The target was a STAS/SEC14 domain-containing protein from Candidatus Lokiarchaeota.

Target sequence: MKRGNQYYSVEADQEKNRVHFVMQGTIPDVETISNFEPDWHTTVGELKSGFTILGDLSKCAPLPEDVEALNQQVQGWLMQQGCSKVAQLVGDLNVMSQVNSFAERSGMKNVLRAFNIRRTAEMWLDMK

Starting antibody Fv, numbered sequentially along each chain: VH: EVQLVESGGGLVQPGGSLRLSCAASEFTISDNPMSWVRQAPGKGLEWVSVILLAVSTYYADSVKGRFTISRDSSKNTLYLQMNSLRAEDTAVYYCARNGGLNGFDYWGQGTLVTVSS VL: DIQMTQPPSPLFASVGDRVTITCRASQSISFGVAWYQQKPGKAPKLLIYKASNLESGVPSRFSGSGSETEFTLTISSLQPDDFATYYCQQSYNTPYTFGQGTKVEIK

Modelled complex:
């Protein structure tokens, strides 16, 4: 079941044990996405431990500080729930380089990567 | 080891107020959803409230409008402000770490609230 | 609100018995069930989460199964330490409702 609003969506893919996540447009504040946390919680409840996330942020404007902080806290919580890999689709090569550099410096390159091509992201998530 | 310690329970008259506290150790309270759960004497468990990672709070219908869950990250402490107390609010109140789909994995010892004339 | 229904208490059993406790949700909750054990004067203890995952430190004689609306806690060979009250809880959506509990008593 797809959950969200005009700014985000989360949907469980039980066959791949994967969440399809989208953020898009210009999100003004956390109140605009007040169901963000419970929608993630319920969606992950449909999956097993070791699930992956394909996050498409390619059409998302830069997030305000409070929305960015919330998204980071939820991602940390998702790792506690058994998330194994996160692939982020981005629309900007500079953003892709920044995410991938962060993952390298923080020792997370096996769990977090940015891509500009969906198929490449999906292939990486499918690897064991 | 992870510990949760409740305090602030006691005897109060109907219509009164109490604030419960839950001090957490060995984990950061603001990085985890936290819940209050109560148990009336001789009865089952009743979920009361949750505070999520950001601003979102949720309540059982029986307490909505009367109880407020909050936290103070600088003291690593969860609170339950209980107003307009009724006899049916008499219970042991537990705080619990809400592990989400991993269940409520850590519980305090409970604190007794008695609402009686 | 999602109601969780357990069989009436008490459930009488002897040491060595296979004990099963069922829990029914009023609507589908996928795997979003946790099971707790509670002894008098103590806080509940998590046994099973996400319907079938055994919490660390819980004896392997405990197991959980089910999905959607019907869930089962099983104790394969009841031990003296297992006489207690058992609660199911849905962890899928707020409010995170509990079943009314099933007390396992000595026969």
């Amino acid at each position: 079941m797809k959950r969200g609003n005009q700014y985000y969506s989360v949907e469980a893919d039980q066959e791949k044990n994967r969440v399809h996540f989208v953020m898009q447009g210009t999100i003004p504040d956390v109140e605009t996405i007040s169901n963000f946390e419970p929608d993630w919680h319920t969606t992950v409840g449909e999956l097993k431990s070791g699930f992956t996330i394909l996050g498409d942020l390619s059409k998302c404007a830069p997030l305000p500080e409070d929305v960015e902080a919330l998204n980071q806290q939820v991602q940390g919580w998702l790792m506690q729930q058994g998330c194994s890999k996160v692939a982020q689709l981005v629309g900007d090569l500079n953003v892709m380089s920044q995410v991938n550099s962060f993952a390298e410096r923080s020792g997370m390159k096996n769990v977090l990567r940015a891509f500009n091509i969906r198929r490449t992201a999906e292939m990486w998530l499918d690897m064991k | 080891e992870v510990q949760l310690v409740e305090s602030g329970g006691g005897l109060v008259q109907p219509g009164g107020s109490l604030r419960l506290s839950c001090a957490a150790s060995e984990f950061t309270i603001s990085d985890n959803p936290m819940s209050w759960v109560r148990q009336a004497p001789g009865k089952g468990l009743e979920w009361v409230s949750v505070i999520l990672l950001a601003v979102s709070t949720y309540y059982a219908d029986s307490v909505k409008g009367r109880f407020t869950i909050s936290r103070d990250s600088s003291k690593n402490t969860l609170y339950l402000q209980m107003n307009s107390l009724r006899a049916e609010d008499t219970a042991v109140y537990y705080c619990a770490r809400n592990g989400g789909l991993n269940g409520f994995d850590y519980w305090g010892q409970g604190t007794l609230v008695t609402v009686s004339s | 609100d999602i109601q969780m229904t357990q069989p009436p208490s008490p459930l009488f059993a002897s040491v060595g018995d296979r004990v099963t406790i069922t829990c029914r949700a009023s609507q589908s909750i996928s795997f979003g069930v946790a099971w707790y054990q509670q002894k008098p004067g103590k806080a509940p203890k998590l046994l099973i989460y996400k319907a079938s995952n055994l919490e660390s430190g819980v004896p392997s004689r405990f197991s959980g199964s089910g999905s959607e609306t019907e869930f089962t806690l099983t104790i394969s060979s009841l031990q003296p330490d297992d006489f207690a009250t058992y609660y199911c809880q849905q962890s899928y959506n707020t409010p995170y409702t509990f079943g009314q509990g099933t007390k396992v008593e000595i026969k």

All structures and binding effects described here were computed, not measured.

The first design combined heavy-chain Y58→L and N102→T, and predicted affinity fell sharply. In the parent sequence, Y58 had grazed target N35 and P38, while N102 in CDR-H3 had hydrogen-bonded to the backbone of target Q80. The shorter threonine might have missed that bond, but the variant could not be placed reliably on the target.

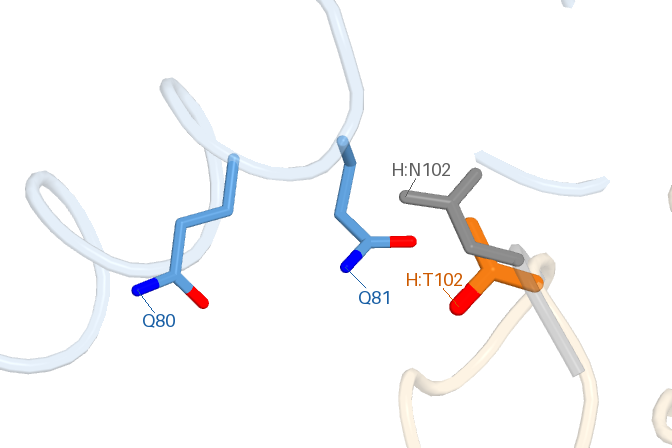
Heavy-chain N102→T near target Q80 and Q81, overlaid on the parent pose, with the old side chain gray, the new one orange and target residues blue. Throughout, dashed lines are the polar contacts of just the one model drawn; a bond that most other predictions lack is treated as absent in the text.

With heavy-chain L52→I and S56→G, both in CDR-H2, predicted binding was much weaker. L52 had rested against target E37 and P38, and S56 had lightly touched target S34 and E37. No dependable complex emerged. Isoleucine branches closer to the backbone and glycine adds flexibility, so either might have unsettled the loop.

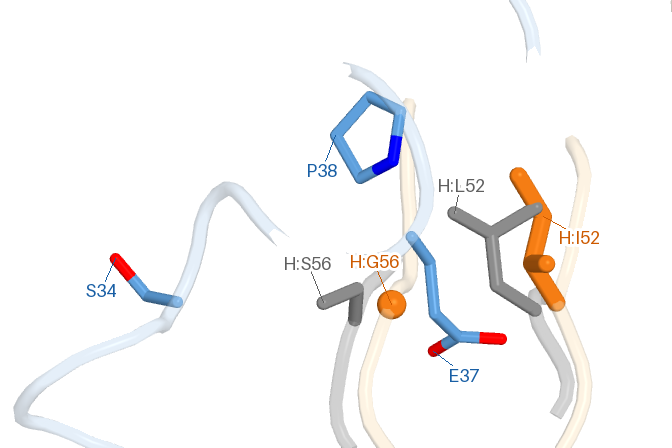
Heavy-chain L52→I and S56→G with target S34, E37 and P38, overlaid on the parent pose.

Heavy-chain G99→N and N102→Y, together with light-chain Y92→F, were predicted to be severely damaging. The backbone of G99 had bonded to target Q81, and Y92 in CDR-L3 had hydrogen-bonded to target R3 and E46 while lying against T42 and E46. The substitutions added bulk to CDR-H3 and removed the tyrosine hydroxyl, but the binding mode was too uncertain to show what mattered.

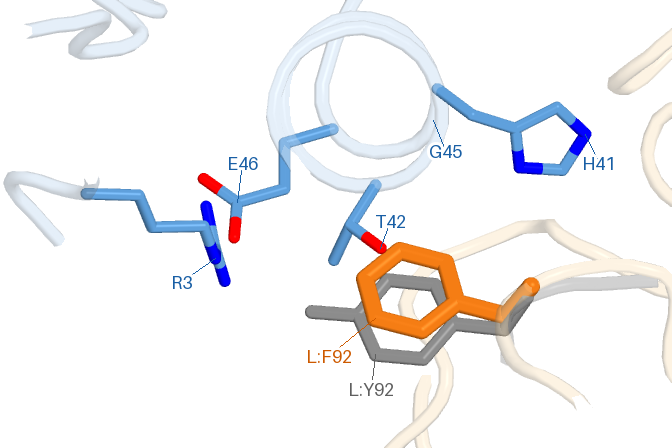
Light-chain Y92→F with target R3, H41, T42, G45 and E46, overlaid on the parent pose.

The next design carried heavy-chain L53→V and Y58→S with light-chain Y92→V. Predicted affinity decreased greatly. L53 had nestled among target E37, Q73, V74 and W77, its backbone bonding to E37. All three replacements were smaller and plausibly left gaps, although no trustworthy pose was obtained.

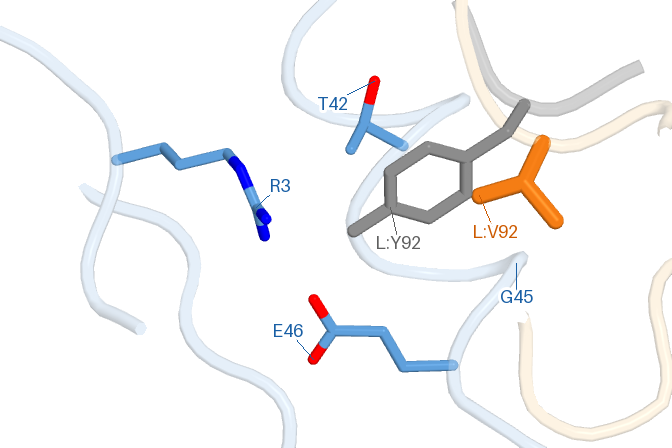
Light-chain Y92→V with target R3, T42, G45 and E46.

Light-chain S91→L, made alone, raised predicted affinity substantially. The serine had only skimmed target H41, whereas the leucine formed a backbone hydrogen bond to it. Because that bond did not involve the new side chain, the contacts hardly explained so large a gain; leucine may have steadied CDR-L3 from within. This design became the parent sequence.

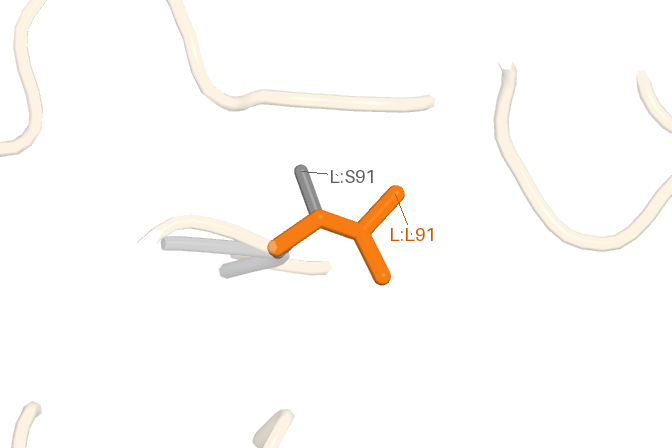
Light-chain S91→L, with no target residue close enough to be drawn.

Heavy-chain L52→M and N98→E were then combined with light-chain Y96→F, and predicted binding was stronger. In this parent, L52 had leaned on target E37 alone; the flexible methionine also reached P38. N98 had made no lasting contact, but the longer glutamate lay against target H41 and hydrogen-bonded to it, a natural pairing of carboxylate and imidazole. F96 kept the tyrosine's contact with that histidine.

Elsewhere, the heavy-chain backbone gained bonds from L53 to target Q73 and from V55 and S56 to target E37. Heavy-chain L53, A54 and L101 lost packing against target E37, L70 and H41, respectively. No single substitution could be credited, and all three entered the parent sequence.

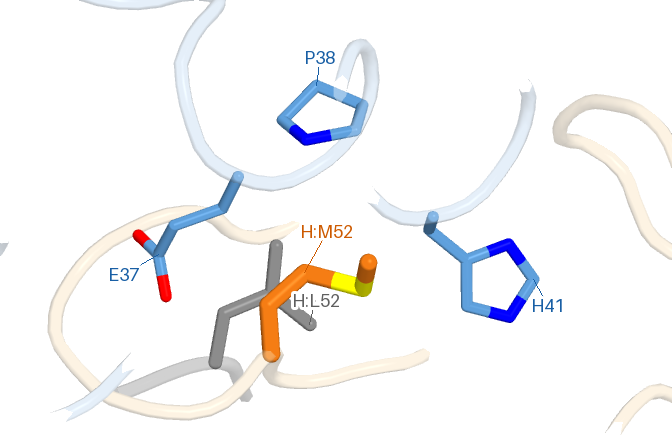
Heavy-chain L52→M with target E37, P38 and H41.

For heavy-chain E98→D with light-chain S30→G and F96→Y, predicted affinity dropped steeply. Aspartate, one methylene shorter than glutamate, no longer held target H41, suggesting that charge without reach was insufficient. G30 gave up the serine's contact with target E46 and just brushed G45, while Y96 scarcely met H41. CDR-H3 regained some contacts, but the heavy chain lost backbone bonds to target Q73 and one to E37.

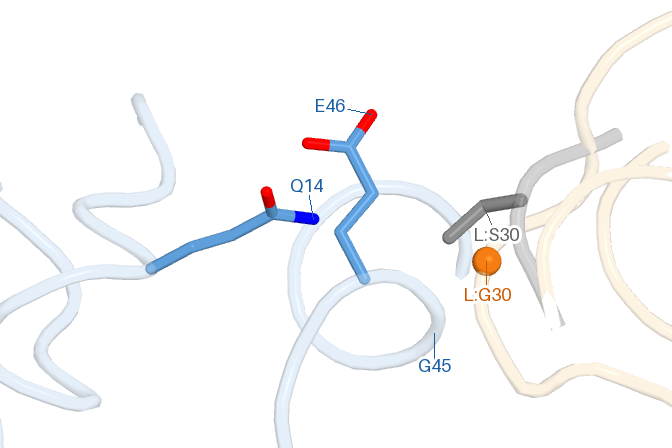
Light-chain S30→G with target Q14, G45 and E46.

Heavy-chain L53→Y and N102→D made predicted binding far weaker. The antibody adopted a different pose, in which Y53 left target Q73, V74 and W77, hydrogen-bonded to S49 and the G50 backbone, and lay against G50, G82, C83 and S84. D102 met target K48, whereas N102 had been loosely near H41 and G45. The tyrosine may have been too large for the leucine's site, though the added charge could also have contributed.

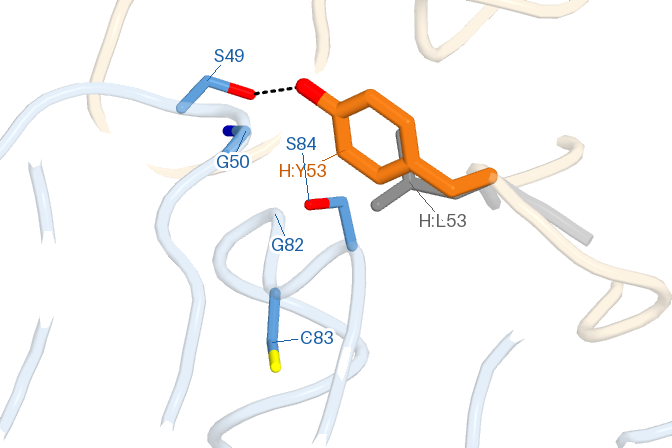
Heavy-chain L53→Y with target S49, G50, G82, C83 and S84, the parent antibody overlaid on the variant's pose.

A design with heavy-chain E98→N and light-chain L91→S and F96→W showed a large decrease in predicted affinity. All three positions had bordered target H41. Two substitutions reversed earlier changes, removing the hydrogen-bonding glutamate and the favorable leucine, while the third introduced a larger ring that may have crowded the histidine. The resulting pose was unreliable.

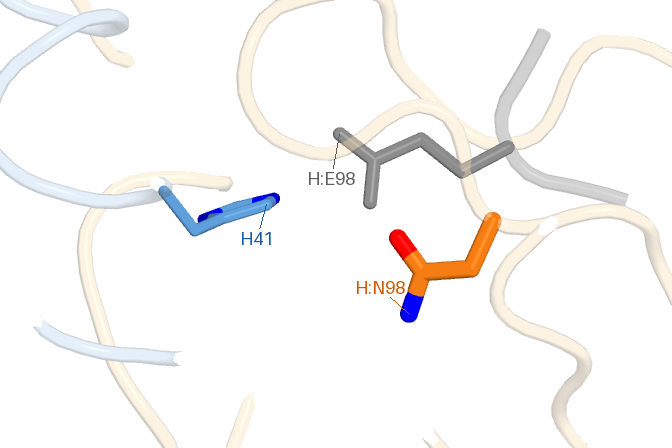
Heavy-chain E98→N with target H41, overlaid on the parent pose.

Light-chain S30→N with F96→L was predicted to be highly damaging. S30 had sat against target E46, and F96 against target H41. Leucine preserved hydrophobicity but not the flat aromatic face, and asparagine needed more room than serine. Either could have mattered, as no credible complex was available to inspect.

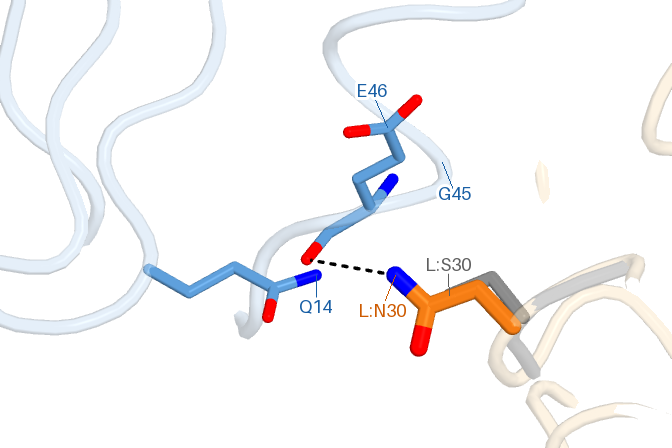
Light-chain S30→N with target Q14, G45 and E46.

After heavy-chain M52→V and V55→L, predicted affinity was much lower. M52 had covered target E37 and P38, and the V55 backbone had bonded to E37. The new arrangement remained undetermined, but valine, like isoleucine earlier, put a branch next to the backbone at position 52, which may have suited this loop poorly.

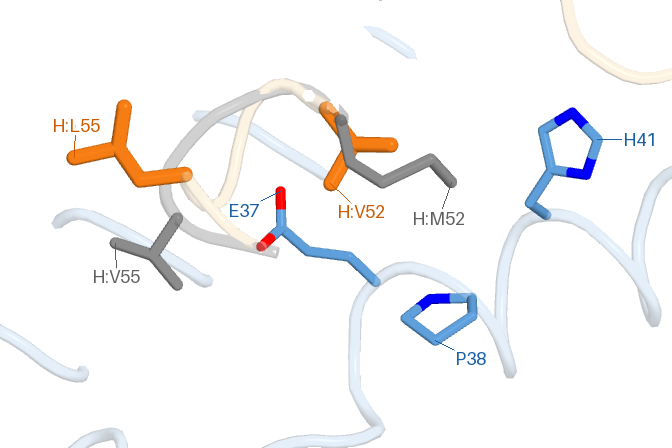
Heavy-chain M52→V and V55→L with target E37, P38 and H41, overlaid on the parent pose.

The single substitution heavy-chain L53→H weakened predicted binding. Histidine still lay against target V74 and W77, but lost the packing with Q73 and the backbone bonds to E37 and Q73. Heavy-chain S30 also lost its bond to target Q73, and new contacts from heavy-chain A54 to E37 and Q73 did not compensate. A polar, rigid ring apparently fitted this largely hydrophobic patch less well than leucine.

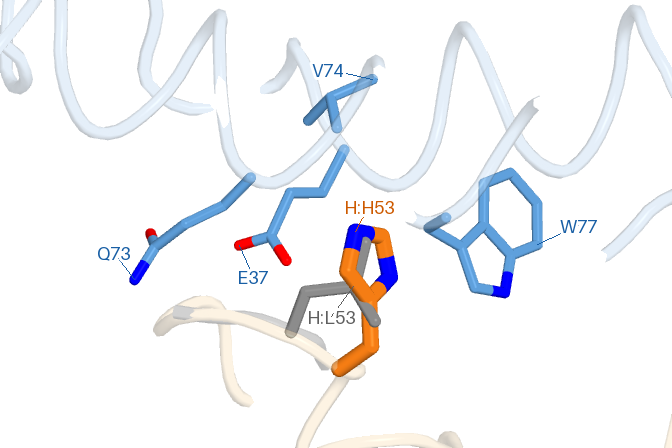
Heavy-chain L53→H with target E37, Q73, V74 and W77.

When heavy-chain M52→R was paired with light-chain Y92→R, predicted affinity fell heavily. The original residues had lain near the acidic target residues E37 and E46, respectively, so positive charges might have seemed complementary. Yet no convincing pose formed. Arginine may have been hard to accommodate in these close-fitting sites, and at position 92 it might have been repelled by target R3.

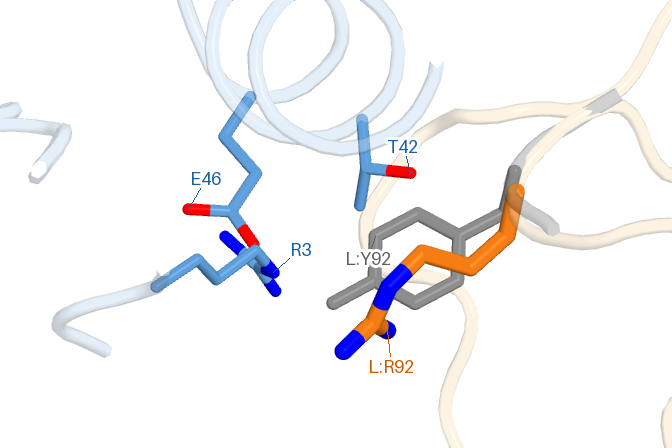
Light-chain Y92→R with target R3, T42 and E46, overlaid on the parent pose.

Light-chain Y92→E, on its own, was predicted to be very damaging. The tyrosine had lain across target T42 and E46, with hydrogen bonds to R3 and E46 and a backbone bond to T42. Glutamate removed the ring and probably brought a negative charge close to target E46. That explanation remained tentative because the complex could not be modelled reliably.

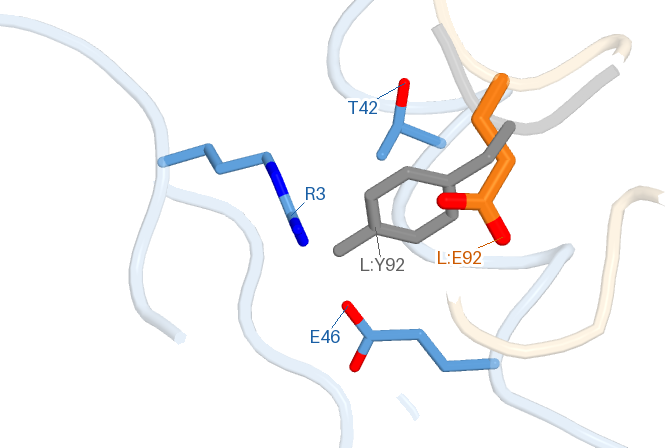
Light-chain Y92→E with target R3, T42 and E46.

With light-chain F31→Y and Y92→H, predicted affinity increased. F31 in CDR-L1 had lacked a consistent contact, whereas Y31 lightly touched target G45, E46 and K48. H92 preserved the packing against target T42 and E46 and the backbone bond to T42, but lost the bonds to R3 and E46, which therefore appeared dispensable here. Heavy-chain L101 also gained contact with target H41 and G45. The two substitutions, whose separate effects were unknown, passed into the parent sequence.

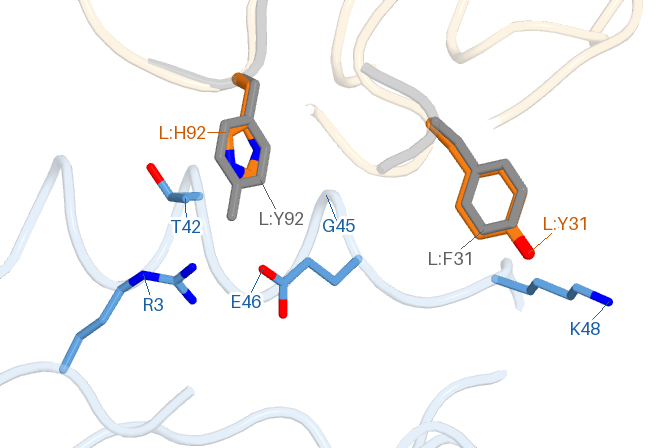
Light-chain F31→Y and Y92→H with target R3, T42, G45, E46 and K48.

Heavy-chain P33→V and G99→S lowered predicted affinity. V33 in CDR-H1 made fuller contact with target W77 than proline had, but S99 lost the glycine's faint contact with target Q81. Heavy-chain M52 shifted from target H41 to P38, heavy-chain L101 left target G45, and light-chain K50 lost its bond to the backbone of target V44. Replacing proline and glycine may have altered the loop shapes enough to outweigh the local gain.

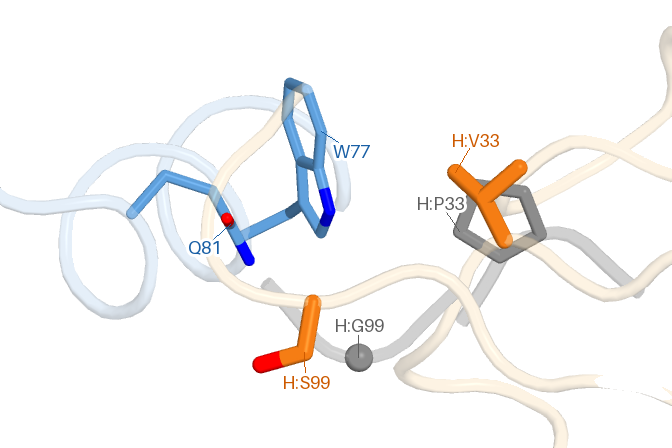
Heavy-chain P33→V and G99→S with target W77 and Q81.

The best design overall therefore carried heavy-chain L52→M and N98→E with light-chain F31→Y, S91→L, Y92→H and Y96→F. Its interface was modelled with confidence, and its predicted binding was far stronger than that of the starting antibody.

Final sequence: VH: EVQLVESGGGLVQPGGSLRLSCAASEFTISDNPMSWVRQAPGKGLEWVSVIMLAVSTYYADSVKGRFTISRDSSKNTLYLQMNSLRAEDTAVYYCAREGGLNGFDYWGQGTLVTVSS VL: DIQMTQPPSPLFASVGDRVTITCRASQSISYGVAWYQQKPGKAPKLLIYKASNLESGVPSRFSGSGSETEFTLTISSLQPDDFATYYCQQLHNTPFTFGQGTKVEIK

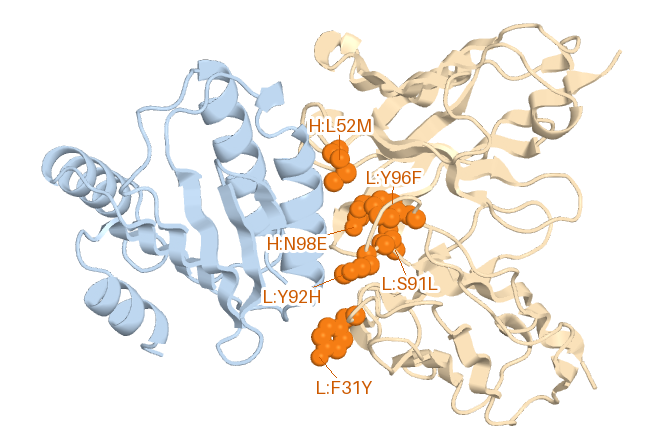
The final complex, with the target pale blue, the antibody pale orange and side chains that differ from the start shown as orange spheres.

Taken together, the predictions favored a binder that gripped a mostly helical surface at three places. At target E37, they favored a CDR-H2 loop offering several backbone hydrogen bonds, with flexible methionine at heavy-chain 52 and leucine at 53 reaching target Q73, V74 and W77. Around target H41, they favored a long acidic side chain at heavy-chain 98, phenylalanine at light-chain 96 and leucine at light-chain 91, with heavy-chain L101 spanning target H41, V44, G45 and W77. At target T42 and E46, they favored a ring capable of hydrogen bonding at light-chain 92, either tyrosine or histidine alongside Y31, supported by small light-chain S30 and by light-chain N93 bonding to T42.

The clearest things to avoid, each tested alone, were histidine at heavy-chain 53 and glutamate at light-chain 92. Combined substitutions also argued, less directly, against β-branched residues or arginine at heavy-chain 52, shortening heavy-chain 98, replacing heavy-chain G99, and exchanging light-chain F96 for leucine or tryptophan.